# Side-chain replacements in a minibinder against a Streptomyces DNA primase

The target was a Streptomyces DNA primase, possibly a single domain of it: MADELVTVPVGVAWDVARLPAAEGWRTVQILQNLGEAGPVLLGPKGVEVMVPVGAAHDWDLPGARVLARAEHVDVPPPRVVAPHTRHRHTWIVPPTGEPAVLTDADALYGAYAAALATGASAR

The starting design was an 86-residue minibinder: NSNLNLSISSIRQLFLDLFIMVTDGKPSPFIPEKNKKIIKKLYEIYKKEGKEGLRKVLKGVSDDFLDDFVELLEEAAELGIFDLIN

The site comprised helical target residues, including A21, A22, W25 and T118, strand residues such as L42 and I92, and loops carrying P44, P83, T85 and R88. The binder faced it with helix 1, the following loop and helix 4. Every structure and every gain, loss or tie described here was computed, not measured. Each step was compared with the parent sequence, the best design up to that point.

## Binder helix 1 and the following loop

Step 1 replaced I with V at position 20, D with R at position 24, and F with H at position 30. Binder I20 had rested on target A21, A22 and W25, D24 had hydrogen-bonded to the backbone of A21 and A22, and F30 had lain against A22, E23, R26, T118 and G119. According to the model, affinity probably fell sharply. The variant could not be placed reliably, and no single replacement could be blamed.

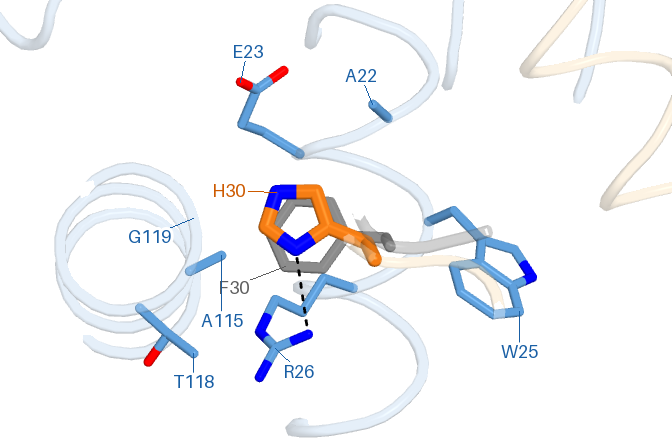
F to H at position 30 near target A22, R26 and T118, with the old side chain gray, the new one orange and target residues blue. In every panel, a dashed line is a polar contact in that particular model; the text goes by what most predictions agree on, which may be fewer bonds.

Step 2 changed only D to M at position 24, where the aspartate had bonded to the target backbone despite the nearby like charge of target E23. Relative to the parent sequence, the predicted interaction was much weaker, with no dependable pose. Methionine cannot reproduce a carboxylate's hydrogen bonds, which may have outweighed any relief of repulsion.

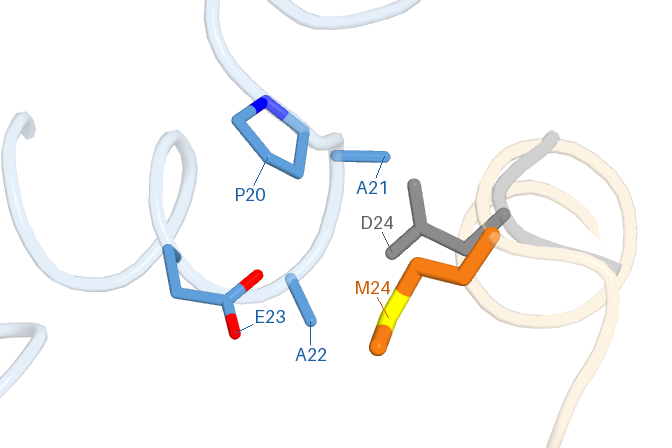
D to M at position 24, overlaid on the parent's pose, near target A21, A22 and E23.

Step 3 combined R to L at position 12, F to Q at position 15, and I to A at position 20. Binder R12 and F15 had both touched target P83, F15 also T85, while I20 had covered A21, A22 and W25. The computed verdict was a probable large loss of affinity. No clear pose emerged; removing nonpolar bulk at two sites was a plausible cause.

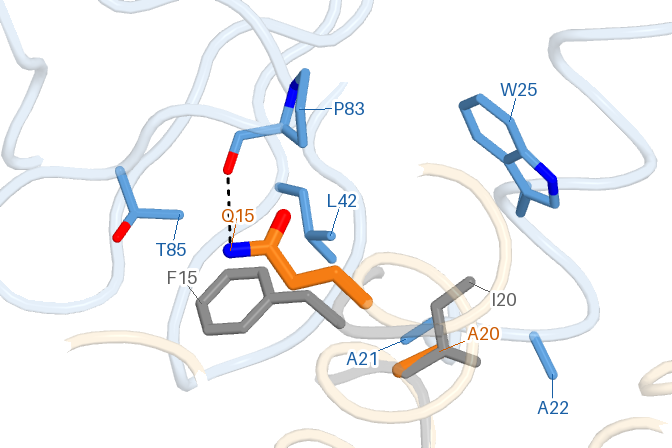
I to A at position 20 and F to Q at position 15, with target A21, W25, P83 and T85.

Step 4 replaced S with F at position 28, a binder loop residue that had only grazed target A22. Introduced into the parent sequence, it produced a large predicted loss of binding. The complex was unresolved, though a bulky ring may have crowded the target or distorted the loop.

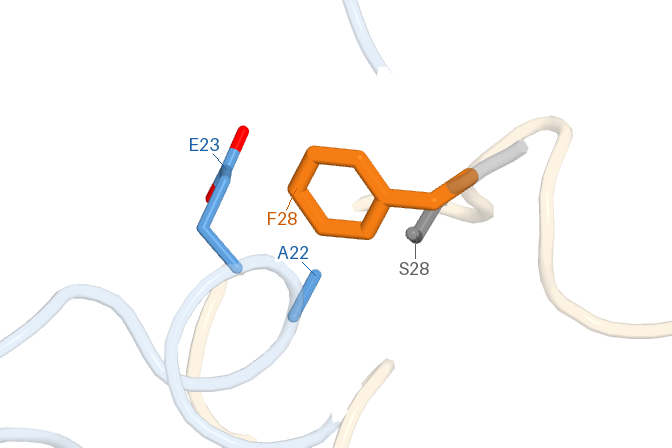
S to F at position 28 beside target A22 and E23.

Step 5 changed D to A at position 24, the binder's hydrogen-bond partner for target A21 and A22. The variant's modelled binding underperformed the parent's. Alanine only brushed those residues and binder I20 lost A22, although binder E71 gained a salt bridge to target R88. The missing backbone bonds probably mattered, while the small side chain may have been less disruptive than methionine.

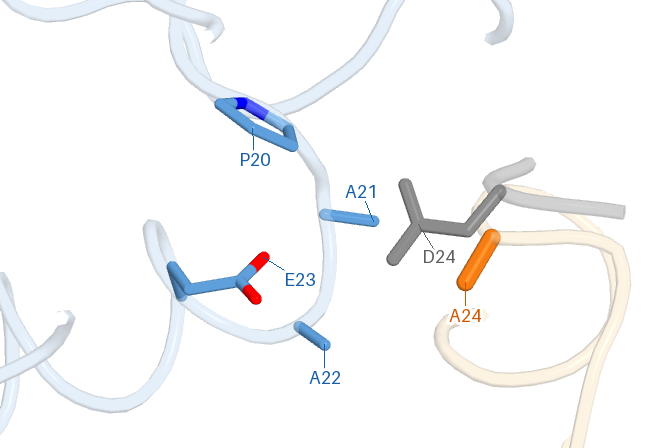
D to A at position 24 near target A21, A22 and E23.

## Binder helices 1 and 4

Step 6 made three replacements: R to Y at position 12, against target P83; D to E at position 24, at the A21–A22 backbone; and E to K at position 75, which had formed a salt bridge with target R88. The resulting binder was expected to hold the target far less well. Its placement was uncertain. Lysine facing arginine could have been repulsive, but that effect was not isolated.

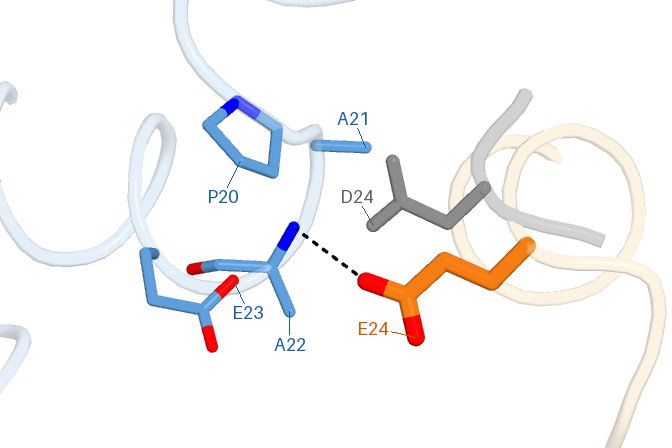
D to E at position 24 near target A21, A22 and E23.

Step 7 combined F to Y at position 19, D to A at position 24, L to I at position 72, and E to L at position 75. Binder F19 had contacted target L42, G43, T85 and R88, L72 and E75 had also engaged R88, and D24 had bonded to A21 and A22. By the model's estimate, affinity probably declined. No reliable pose was found, and the alanine, already unfavorable alone, might have sufficed to explain the decline.

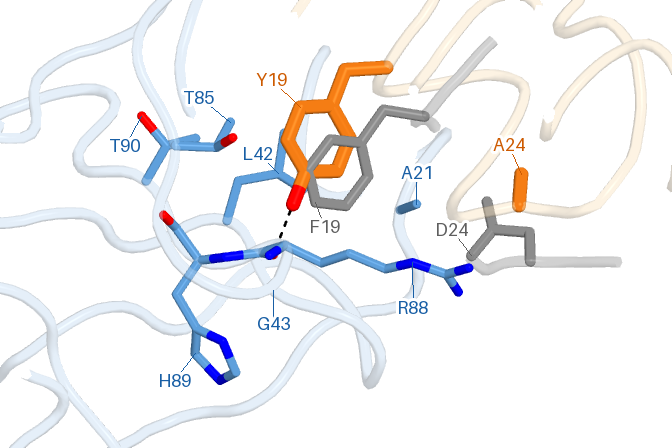
F to Y at position 19 and D to A at position 24, with target A21, L42, T85 and R88.

Step 8 introduced L to V at position 16, T to N at position 23, and L to G at position 72. The old residues had touched, respectively, target W25, the A21 and P44 pair, and R88. Compared with the parent sequence, the computed interaction was far weaker. The binder had no well-defined placement; reduced packing and a helix-destabilizing glycine were possible contributors.

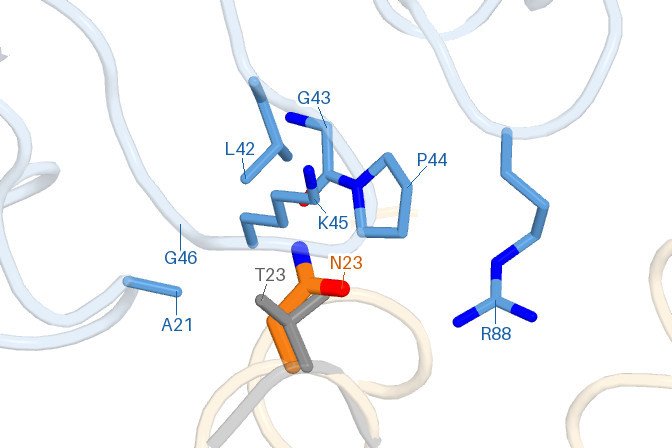
T to N at position 23, overlaid on the parent's pose, near target A21, L42 and P44.

Step 9 replaced Q with T at position 13, a helix 1 residue without persistent target contact. The prediction indicated a probable gain in affinity, and the variant became the parent sequence. Threonine made no lasting contact either, so the contacts did not explain the gain.

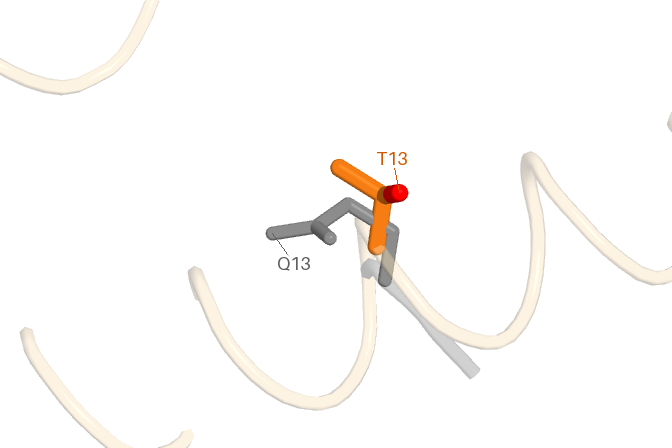
Q to T at position 13, with no target residue close enough to draw.

Step 10 combined F to Q at position 15, D to N at position 68, and E to F at position 75. Binder F15 had lain on target P83 and T85, D68 had hydrogen-bonded to T85, and E75 had paired with R88. Together they produced a large modelled loss of binding, without a trustworthy pose. Losing a ring and two negative charges may have loosened this side of the interface.

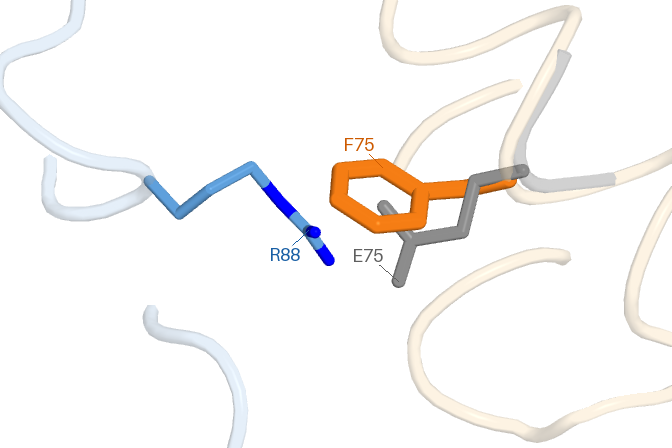
E to F at position 75, overlaid on the parent's pose, beside target R88.

## The surface around target A21

Step 11 changed T to L at position 23, which had touched target A21 and P44. The variant's predicted binding fell well short of the parent's. Leucine kept those contacts, and binder R12 and D17 gained hydrogen bonds to the target's I92 backbone and W25. However, binder F15 lost P83, F19 lost T85, and D24 lost its bond to A21. The larger residue may have displaced helix 1 unfavorably in this background.

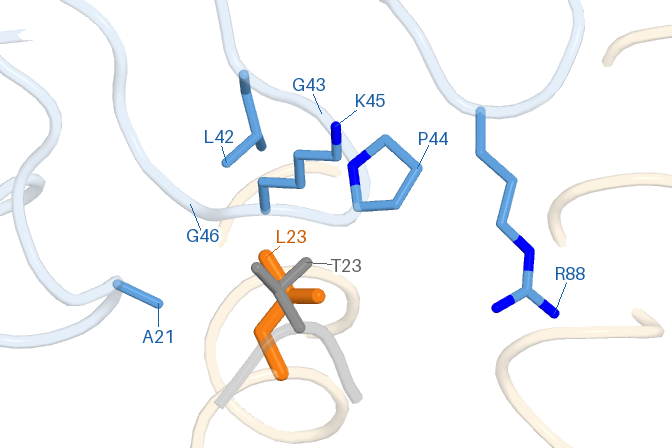
T to L at position 23 near target A21, L42 and P44.

Step 12 made L to F at position 16, T to E at position 23, and F to D at position 30. Binder L16 had by then rested on target A82, T23 on A21 and P44, and F30 on the patch around R26 and T118. This binder was predicted to adhere much less well. F16 reached W25, L42 and I92, E23 bonded to the A21 backbone, and D30 formed a salt bridge with R26. Yet the pose shifted and binder R12 and F15 left P83, suggesting that the new contacts did not repay the lost packing.

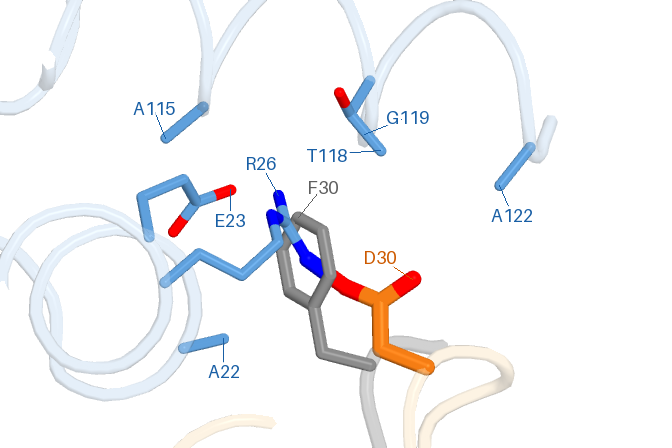
F to D at position 30 near target E23, R26 and T118.

Step 13 replaced only I with V at position 20, against target A21, A22 and W25. In the model, affinity probably dropped steeply. Valine touched the same residues, so the contacts offered no explanation for so large an effect.

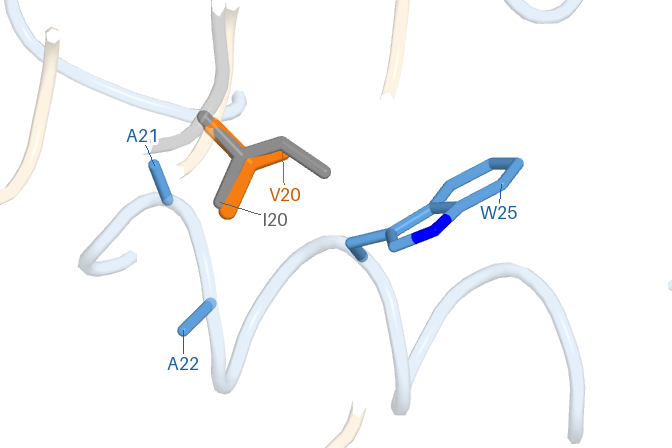
I to V at position 20 beside target A21, A22 and W25.

## The target's P83–R88 loop and the opposite edge

Step 14 combined F to I at position 15, V to M at position 22, and D to E at position 68. Binder F15 had covered target P83 and T85, V22 had skimmed R88, and D68 had bonded to T85. Against the parent sequence, the modelled interaction was much weaker. M22 met R88, and E68 bonded to H84 and the T85 backbone and paired with R86. Meanwhile, I15 retained only P83 and binder L72 lost R88. The added polar contacts apparently could not compensate.

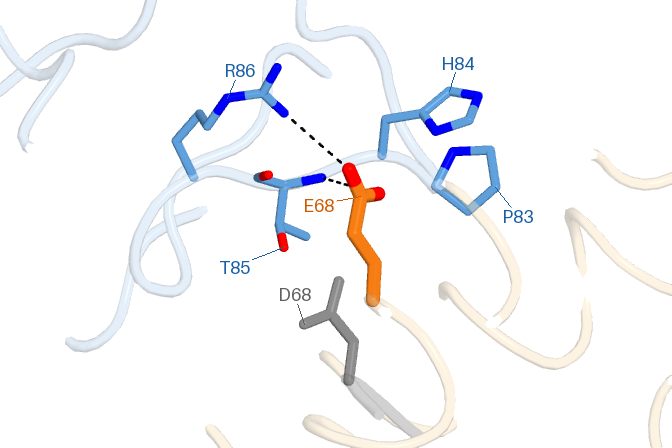
D to E at position 68 near target H84, T85 and R86.

Step 15 introduced R to H at position 12, I to V at position 20, and F to L at position 30. Binder R12 had touched target P83, I20 had met A21, A22 and W25, and F30 had spanned A22, E23, R26, T118 and G119. The computation pointed to a probable large gain in affinity, and all three were carried forward. H12 kept P83, V20 lost W25, and L30 lost R26, which did not explain the gain. Since valine alone had been unfavorable, the benefit presumably came from the other replacements or the combination.

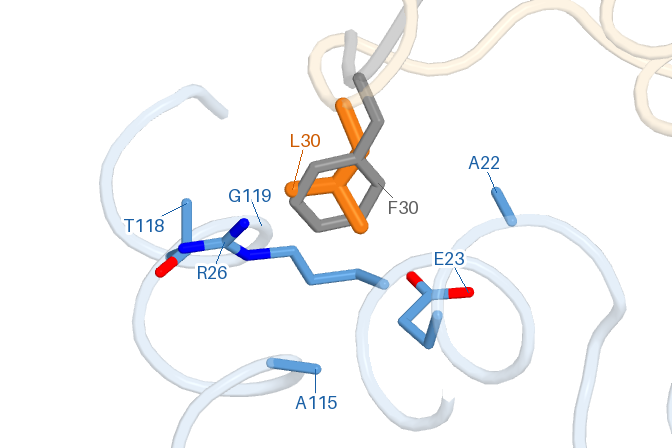
F to L at position 30 near target A22, E23, T118 and G119.

Step 16 combined H to R at position 12, T to L at position 23, F to D at position 65, and D to E at position 68. Binder H12 and F65 had contacted target P83, T23 had met A21 and P44, and D68 had scarcely reached T85. The set produced a predicted gain in binding and became the parent sequence. R12 bonded to the backbone of A82 and I92, L23 added L42 and G43, D65 bonded to H84, and E68 to T85. Binder D17 gained a bond to W25, while D24 lost A21 and F19 lost T85. The neighboring changes may have accommodated the leucine that had fared poorly alone.

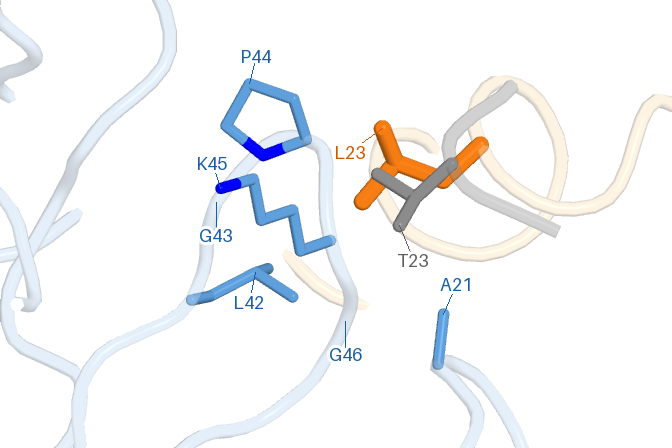
T to L at position 23 near target A21, L42, G43 and P44.

Step 17 replaced E with L at position 75, the salt-bridge partner of target R88. The variant's computed binding roughly matched that of the parent sequence, which was retained. Leucine hardly reached R88, but binder E71 settled against it, perhaps compensating.

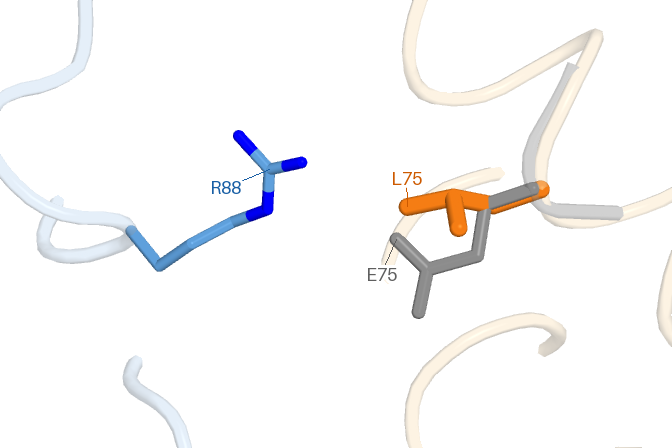
E to L at position 75 beside target R88.

## What the predictions favored

The best design came from step 16, with a confidently modelled interface and much stronger predicted binding than the start. It carried T13, V20, L23, L30, D65 and E68, with R12 restored.

Its sequence was: NSNLNLSISSIRTLFLDLFVMVLDGKPSPLIPEKNKKIIKKLYEIYKKEGKEGLRKVLKGVSDDDLDEFVELLEEAAELGIFDLIN

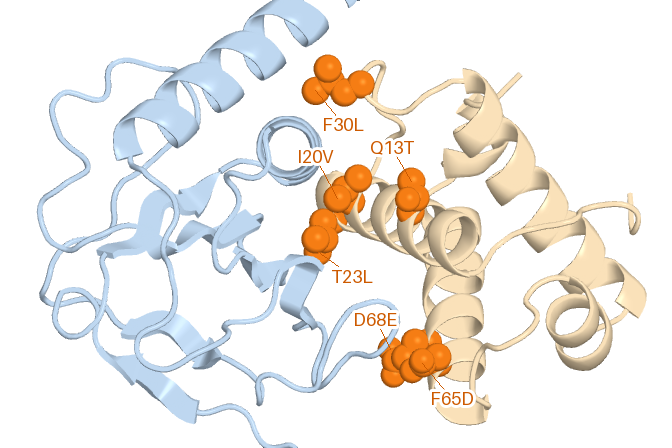
The final complex, with the target pale blue, the binder pale orange and side chains differing from the start as orange spheres.

The predictions favored a nonpolar face on binder helix 1: F15 over target A82, P83 and T85, L16 against W25 and I92, F19 over L42 and R88, and aliphatic residues at positions 20 and 23 around A21. Binder position 30 suited a hydrophobic residue against target T118 and G119. Polar partners bordered this face, with binder R12 at the target's A82 and I92 backbone, D17 at W25, and acidic residues at positions 65 and 68 facing H84 and T85. The salt bridge from binder E75 appeared dispensable.

The predictions argued against a bulky ring at position 28 and against replacing D24, although its backbone bonds were absent from the final model. Variants that replaced F15 or made position 30 polar also fared poorly, always alongside other changes. V20 and L23 were favored only in combination, and additional contacts alone did not guarantee stronger predicted binding.